# Engineering an antibody Fv against a bacterial HTH cro/C1-type protein

A phenylalanine projecting from a helix, with acidic and basic neighbors, marked the binding site on this bacterial HTH cro/C1-type domain-containing protein. The structures and binding effects described here, however plausible, were computed and not measured.

Target sequence: MNITPIRNEKDYQNALNRLELIFDAKKGTEQGDELEILSILIDQYENENFPIGMPDPIEAIKFRMEQMGMKQKDLATVIGFNSRVSEILSKKRKLTLDMIRKLNTTLHIPTDVLVQDY

Starting Fv: VH: QVQLVQSGAEVKKPGASVKVSCKASGYTPRRYIISWVRQAPGQGIEWMGWIESYYGITNYAQKVQGRVTMTTDRSTSTAYMDLRSLRSDDTAVYYCARLGGFKRSGSGKYDGRGVWGQGTTVTVSS VL: DVVMTQSPLSLPVTLGQPASISCRSSQSLLDSDGDNYLNWFQQRPGQSPRRLIYKASNRESGVPDRFSGSGSGTDFTLKISRVEAEDVGFYYCMQNLHLPWTFGGGTKVEIK

The two are predicted to dock like this:
Amino acid sequence: MNITPIRNEKDYQNALNRLELIFDAKKGTEQGDELEILSILIDQYENENFPIGMPDPIEAIKFRMEQMGMKQKDLATVIGFNSRVSEILSKKRKLTLDMIRKLNTTLHIPTDVLVQDY
Amino acid sequence: QVQLVQSGAEVKKPGASVKVSCKASGYTPRRYIISWVRQAPGQGIEWMGWIESYYGITNYAQKVQGRVTMTTDRSTSTAYMDLRSLRSDDTAVYYCARLGGFKRSGSGKYDGRGVWGQGTTVTVSS
Amino acid sequence: DVVMTQSPLSLPVTLGQPASISCRSSQSLLDSDGDNYLNWFQQRPGQSPRRLIYKASNRESGVPDRFSGSGSGTDFTLKISRVEAEDVGFYYCMQNLHLPWTFGGGTKVEIK
């Protein structure tokens, strides 16, 4: 078992590749121990380099649009602002409470996400 | 040992509810989608819906829309599926799974390793 | 809903011989990114399913290279170049491009 620190993107990718190779390792085996330690190291690197922050309302909307195959014109139908959808998505214009309600009821985006500051 | 561990078998009467848990152990990606599917005796696999872990966004299959609620608890790495107003045709093995996600523009990577829970048998009978 | 049609429904095979399973979708699974969002799953008797192939032709890590996927658009094929005894079970295709995600009806593979 040869375990090294994860210091940069190259180390991280190598760690992920190793994780894939031993993914099915059973608890109590050498590879199972390696998998456990490797998971801790990967989790630490991800926490430092890809922190889970407060949800971004606009990124949540974009994510949901991609899931549903929606274009901006479809989003405009949901929130009622054809000429201002691009301003909403570029953060040039804030979501109104009415838009939040429509996004929640129509696209099923949690209101807790949509009310986050941005 | 990366796995999804589900709660035990349930026997229910029509009209009752069931809540199945799905706990991740070992490595869990920062953001993932948990899908719920079911397999009735002697039949194929039917997708019930999914929940995305970061935003809590859900999609439910039309057949169960209005009767199902899917949630996650990141502090315990556990997903839940609550199916209400049970009918006899809800008798099935219920699986949670990470089946992959949607495409990711520019990544070039697949959406991570598929992982399935062991299944939870739910029997609905009078 | 996108209908996924598998054939054959039952596939008796001889050990060491090739096997082939077809999956046809009612809508194209080819996305504008050039990828086909079609998956193949194996379910051995008494076990949970596992993914063999994703994006039509990419073998999941840890899956033997005797399994291969091909096809595009609406027509897809899973091939086993040399069937082994452990390959017995059910095989399902699944599309993950269009909501709701849908599965094929399954193909039972058994040894003659």

Binder residues carry the prefix HC (heavy chain) or LC (light chain), and unprefixed residues belong to the target. Numbering runs sequentially along each chain and follows no antibody convention.

In the starting model, that phenylalanine, F63, lay against HC E52, HC Y55 and HC I57 of CDR-H2. CDR-H1 met the helix bearing E46, while CDR-H3 reached E20, F23 and D24. Each round mutated the current lead, the best design up to that point.

## Round 1: HC Y110W

Introduced into the starting design, HC Y110W produced no net change in predicted binding. This CDR-H3 tyrosine had formed a hydrogen bond with E20, whereas the tryptophan rested against F63. The new aromatic contact may have offset the lost polar one. The mutation was not kept.

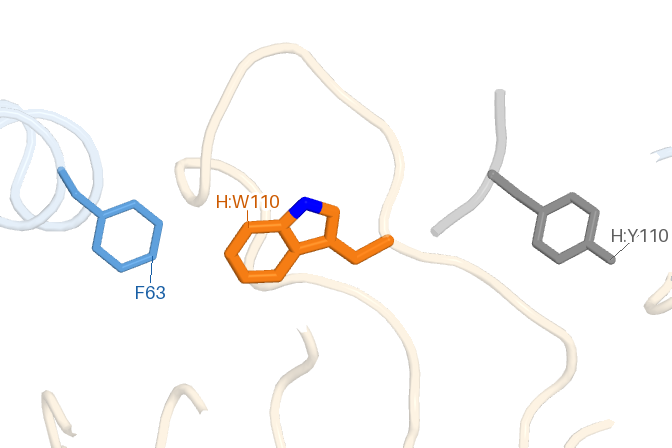
HC Y110W beside F63, with the old binder laid onto the new pose, the old side chain gray, the new one orange and the target residue blue. In every panel, a dashed line is a polar contact in that particular model; only those that persist from model to model count as bonds in the text.

## Round 2: HC I33D

Computationally, the binder carrying HC I33D bound more favorably than the current lead. Neither residue at this CDR-H1 position made steady contact with the target, so direct contacts did not explain the gain. Elsewhere, HC R104 settled against F63 and LC S61 gained a hydrogen bond to E20, suggesting an indirect effect. This variant became the current lead.

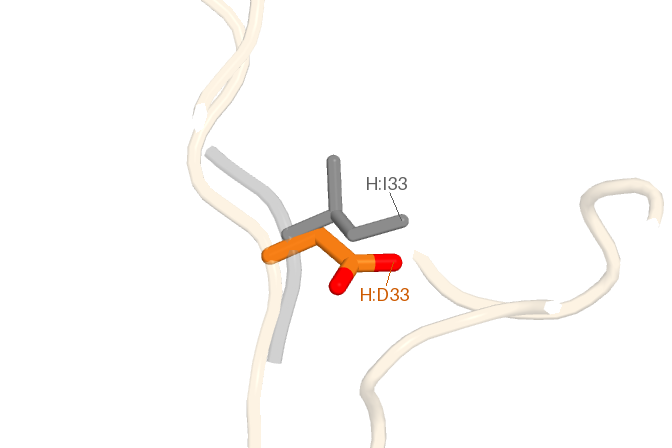
HC I33D, with no target residue close enough to be drawn.

## Round 3: HC G106F

With HC G106F, the Fv was predicted to bind more loosely. The CDR-H3 glycine had only grazed F63, and phenylalanine made fuller contact, but both interactions gained in round 2 disappeared. The ring may have displaced HC R104 from F63, or the loop may have needed glycine's flexibility. Glycine was retained.

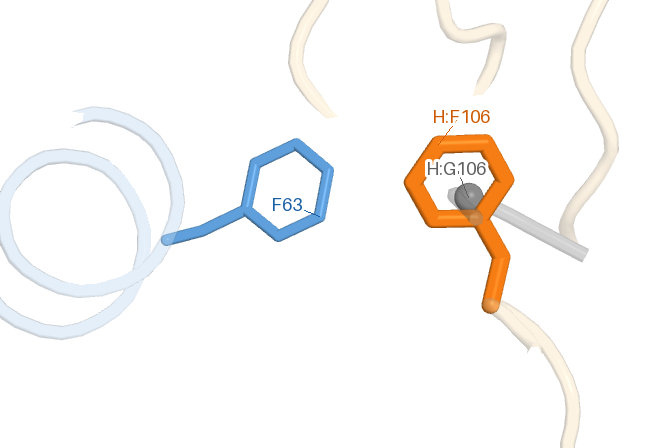
HC G106F next to target F63.

## Round 4: HC N59Y and HC R104F

The pairing of HC N59Y and HC R104F merited a look because it impaired predicted binding. In CDR-H2, asparagine's hydrogen bond to R64 gave way to a glancing tyrosine contact. In CDR-H3, arginine had lain against F63 and formed a salt bridge with E66, while phenylalanine found no steady partner. Either loss could have mattered, and neither mutation was kept.

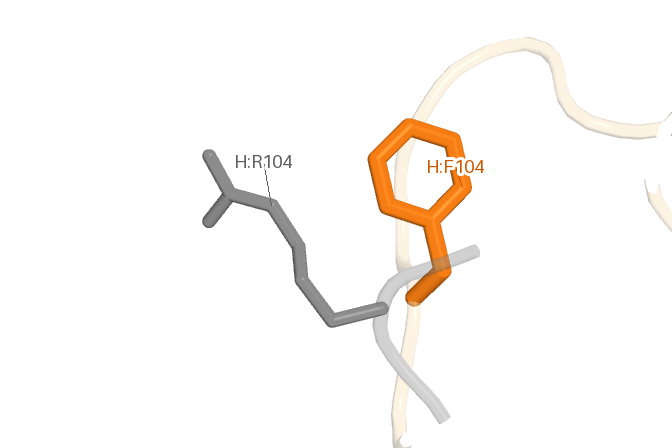
HC R104F, with the old binder laid onto the new pose and no target residue near enough to draw.

## Round 5: HC P29Y and HC Y55F

When HC P29Y and HC Y55F were assessed, the modelled binder underperformed the current lead. The new CDR-H1 tyrosine reached L16, L19 and I42, where proline had made no steady contact. HC F55 preserved the contacts with P55, A60 and F63 and added E59. However, the pose shifted, and HC Y54 lost both I52 and its hydrogen bond to the G53 backbone. The added hydrophobic contact apparently failed to repay that disruption, and the pair was dropped.

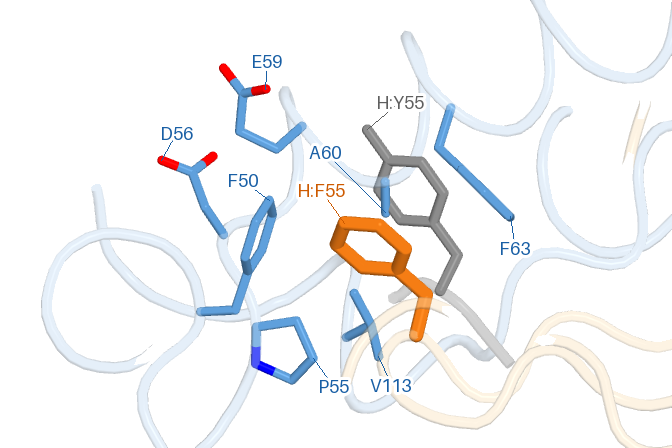
HC Y55F among target residues including P55, E59, A60 and F63.

## Round 6: HC Y55G and HC G114N

Introduced into the current lead, HC Y55G and HC G114N produced a large loss in predicted binding. The complex could not be modelled reliably, leaving the new contacts unknown. Removing the ring that covered P55, A60 and F63 was a plausible cause, although replacing HC G114, which had no steady target contact, might also have distorted CDR-H3. Both mutations were discarded.

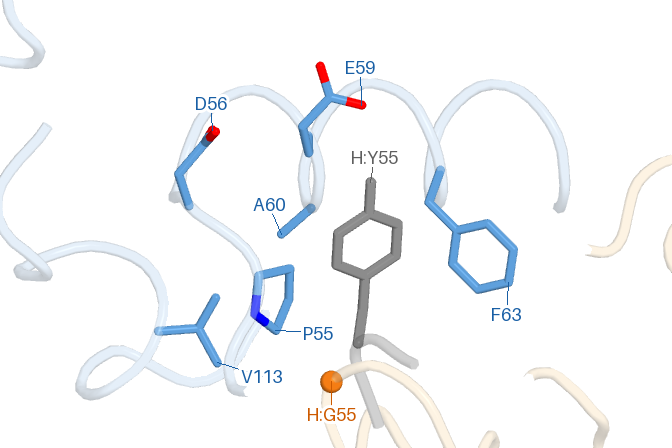
HC Y55G in an uncertain pose, with target residues including P55, A60 and F63.

## Round 7: HC Y55F and HC I57F

Computationally, the binder carrying HC Y55F and HC I57F compared unfavorably with the current lead. HC F57 retained isoleucine's partners, F63, R64 and I109, and added A60 and P110, while HC F55 again added E59. As in round 5, HC Y54 lost its bond to G53 and HC R104 left F63. The repetition cast suspicion on HC Y55F, but that mutation was never tested alone. The current lead stood.

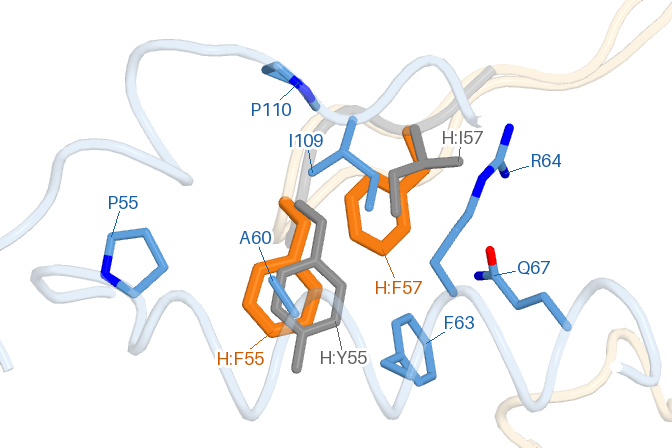
HC I57F and HC Y55F with target P55, A60, F63, R64, Q67, I109 and P110.

## Round 8: HC R104I and HC R113Y

With HC R104I and HC R113Y, the Fv was predicted to bind far more tightly. HC I104 gave up arginine's salt bridge with E66, lay against M68 and formed a backbone-to-backbone hydrogen bond with Q67. HC R113 had engaged F23, D24 and the E20 backbone, whereas tyrosine lay along N17, E20 and L21.

The pose shifted, bringing HC V2 to E20 and HC Y27 to L16 and F23. Exposed salt bridges often contribute little because water competes for the charges, so close nonpolar contact may have been the better bargain. This round alone could not divide the credit, and both mutations entered the current lead.

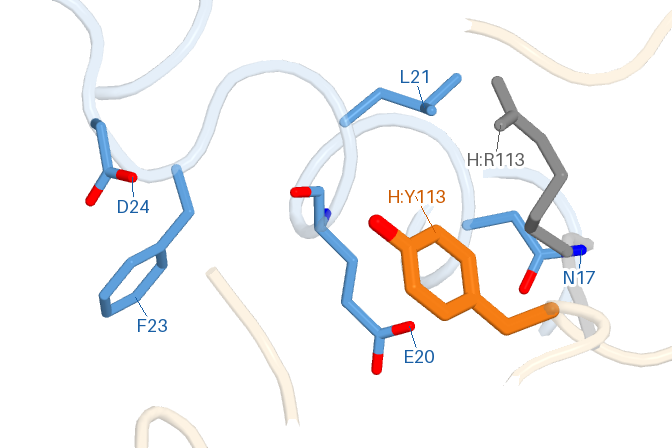
HC R113Y with target N17, E20, L21, F23 and D24.

## Round 9: HC Y113L

HC Y113L was instructive because it greatly impaired predicted binding. Leucine kept none of tyrosine's steady contacts with N17, E20 and L21, and HC F102 lost its hold on E9, E66 and Q67. Hydrophobicity alone seemed insufficient. The longer, flatter tyrosine probably both reached the helix and steadied CDR-H3, and it was retained.

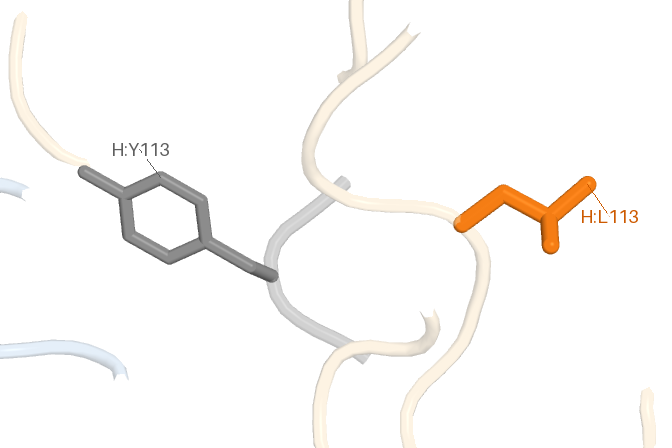
HC Y113L, with the old binder laid onto the new pose and no target residue within drawing range.

## Round 10: HC Y55M and HC Y110E

Assessed together, HC Y55M and HC Y110E left the modelled binder far behind the current lead. Methionine still touched P55, A60 and F63 but lacked tyrosine's contacts with F50 and E59. HC Y110 had rested on Q13, whereas glutamate had no steady partner, and the pose moved. A narrower side chain, an added charge facing an acidic target, or both could have been responsible. Neither mutation was kept.

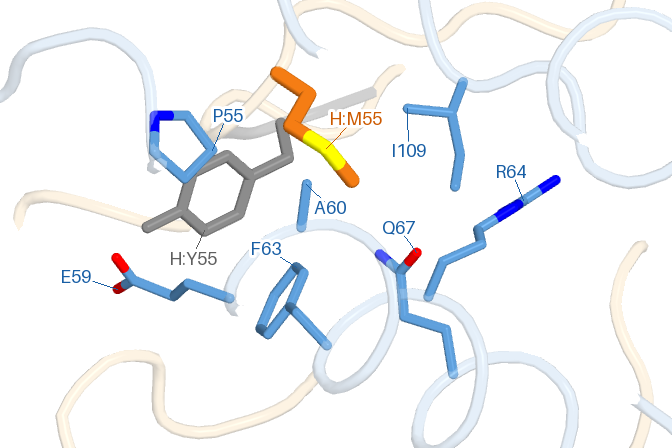
HC Y55M near target residues including P55, E59, A60 and F63.

## Round 11: HC R30L and LC D33T

Introduced into the current lead, HC R30L and LC D33T caused a steep fall in predicted binding. The CDR-H1 arginine had formed a salt bridge with E46 and hydrogen bonds with N47 and the F50 backbone. Leucine, whose side chain can do neither, merely brushed D43, E46 and N47 in a shifted pose. LC D33T removed only a marginal contact with K10, making the arginine the likelier cause. The pair was rejected.

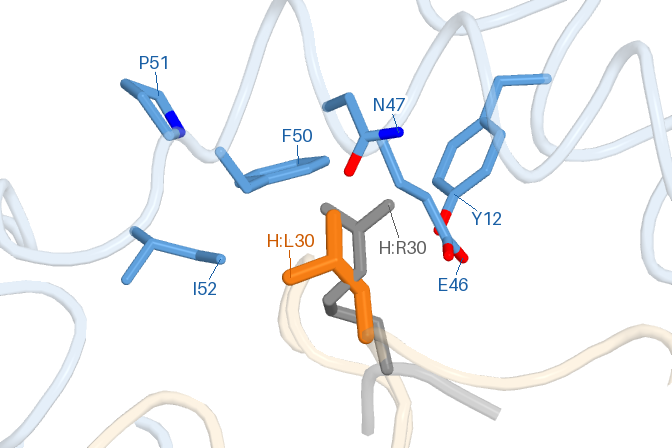
HC R30L with target Y12, E46, N47, F50, P51 and I52.

## Round 12: HC F102K and HC Y113E

Computationally, the binder carrying HC F102K and HC Y113E bound much less favorably than the current lead. HC F102 had nestled among E9, F63 and E66, and HC Y113 had covered N17, E20 and L21. Neither charged replacement held a steady contact, even though acidic partners seemed available to the lysine, and the pose changed. These surfaces appeared to suit rings better, although the two effects were not separated. Both aromatic residues stayed.

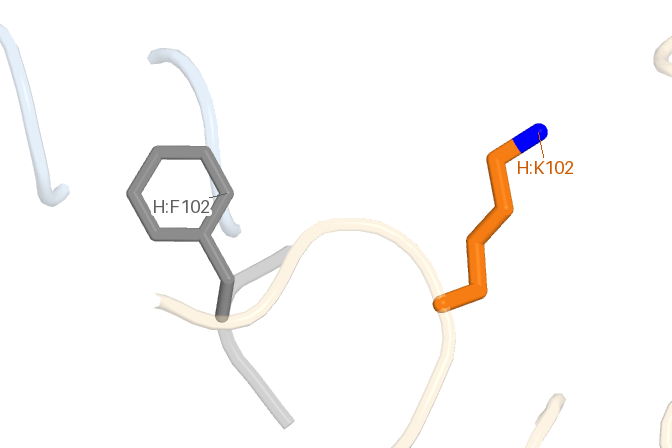
HC F102K, with the old binder laid onto the new pose and no target residue close enough to show.

## Round 13: HC N59Y and HC D111N

With HC N59Y and HC D111N, the Fv was expected to bind far more loosely. HC Y59 exchanged the hydrogen bond to R64 for contact with M68. HC N111 bonded to E20, where aspartate had only skimmed N17, but the binder shifted and HC Y27 left L16 and F23. Both variants containing HC N59Y had lost the side-chain bond to R64 and fared worse, suggesting its value without proving it. The current lead was unchanged.

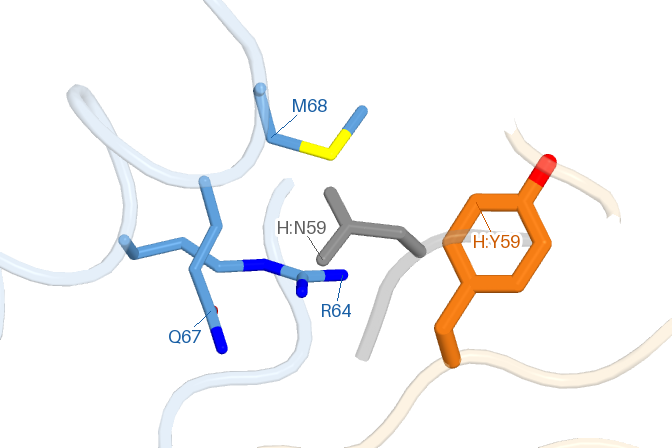
HC N59Y beside target R64, Q67 and M68.

## Round 14: HC I57N and LC E60D

The combination of HC I57N and LC E60D deserved attention because it sharply weakened predicted binding. Asparagine stayed against R64 and gained a hydrogen bond to Q67, but lost isoleucine's hydrophobic contact with I109. Neither acidic residue at LC position 60 steadily touched the target, so the loss at I109 was the more direct explanation. The pair was set aside.

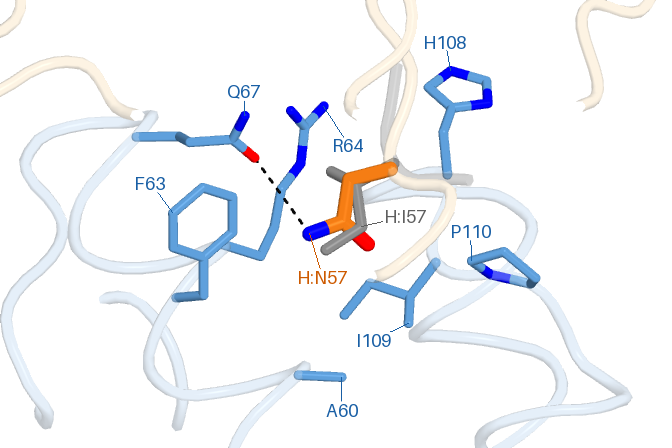
HC I57N among target residues including R64, Q67 and I109.

## Round 15: HC Y113R

When HC Y113R was assessed, the modelled binder fell far short of the current lead. Arginine touched E20 and recovered F23 and the D24 salt bridge, but gave up N17 and L21. The pose shifted, undoing the contacts that HC V2 and HC Y27 had gained in round 8. This single reversion showed that the tyrosine mattered greatly to the prediction, at least alongside HC I104, and it was not adopted.

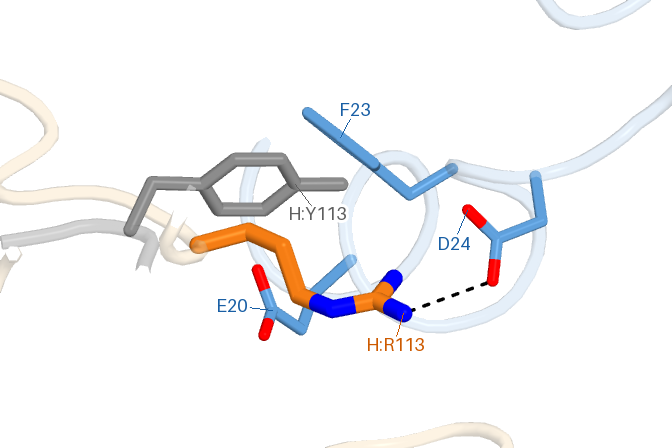
HC Y113R with target E20, F23 and D24, the old binder laid onto the new pose.

## Round 16: HC Y54S and HC I57Y

Introduced into the current lead, HC Y54S and HC I57Y produced a large loss in predicted binding. HC Y54 had lain against F50, P51 and P55, and HC I57 against R64 and I109. No dependable pose emerged for the variant, so a gap left by serine or crowding by the new tyrosine remained conjecture. Neither mutation was carried forward.

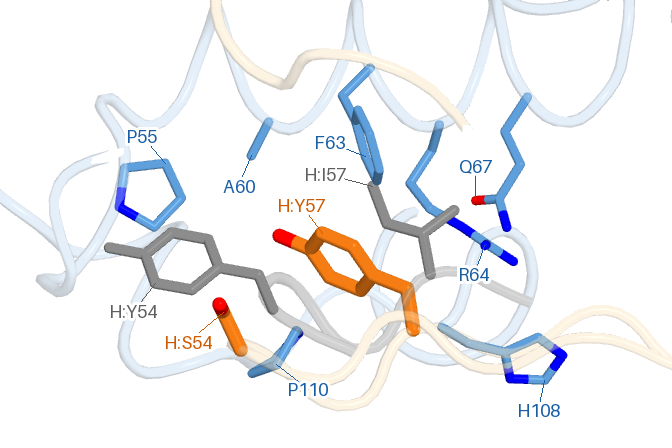
HC I57Y and HC Y54S in an uncertain pose, with target residues including P55, F63 and R64.

## The resulting design

The best design overall came from round 8 and carried HC I33D, HC R104I and HC R113Y. It was predicted to bind far better than the starting Fv, through a confidently modelled interface.

Final Fv: VH: QVQLVQSGAEVKKPGASVKVSCKASGYTPRRYDISWVRQAPGQGIEWMGWIESYYGITNYAQKVQGRVTMTTDRSTSTAYMDLRSLRSDDTAVYYCARLGGFKISGSGKYDGYGVWGQGTTVTVSS VL: DVVMTQSPLSLPVTLGQPASISCRSSQSLLDSDGDNYLNWFQQRPGQSPRRLIYKASNRESGVPDRFSGSGSGTDFTLKISRVEAEDVGFYYCMQNLHLPWTFGGGTKVEIK

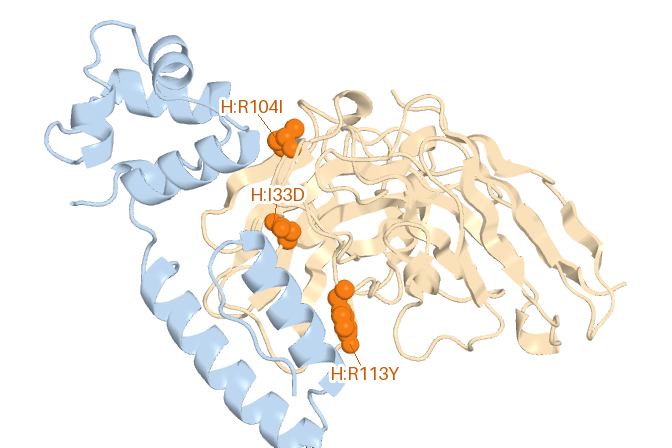
The whole final complex, with the target pale blue, the binder pale orange and the side chains changed by HC I33D, HC R104I and HC R113Y as orange spheres.

## What this target wants from a binder

The predictions favored an interface carried mainly by the heavy chain. The clearest preference was for tyrosine at HC 113, lying along N17, E20 and L21, where neither leucine nor arginine could substitute. Aspartate at HC 33 also helped alone, apparently indirectly, although it ended up near the like-charged E9. Isoleucine at HC 104 met M68, but its own contribution was never isolated.

Paired mutations supported further, less certain preferences. The surface from F50 to F63 favored aromatic residues at HC 54, HC 55 and HC 102, while I109 suited a compact hydrophobic residue at HC 57. The favored polar anchors were arginine at HC 30, for E46 and N47, and asparagine at HC 59, for R64.

The predictions argued against replacing those rings with small or charged residues, removing the polar anchors, or adding bulk that gained local contacts at the expense of neighboring ones.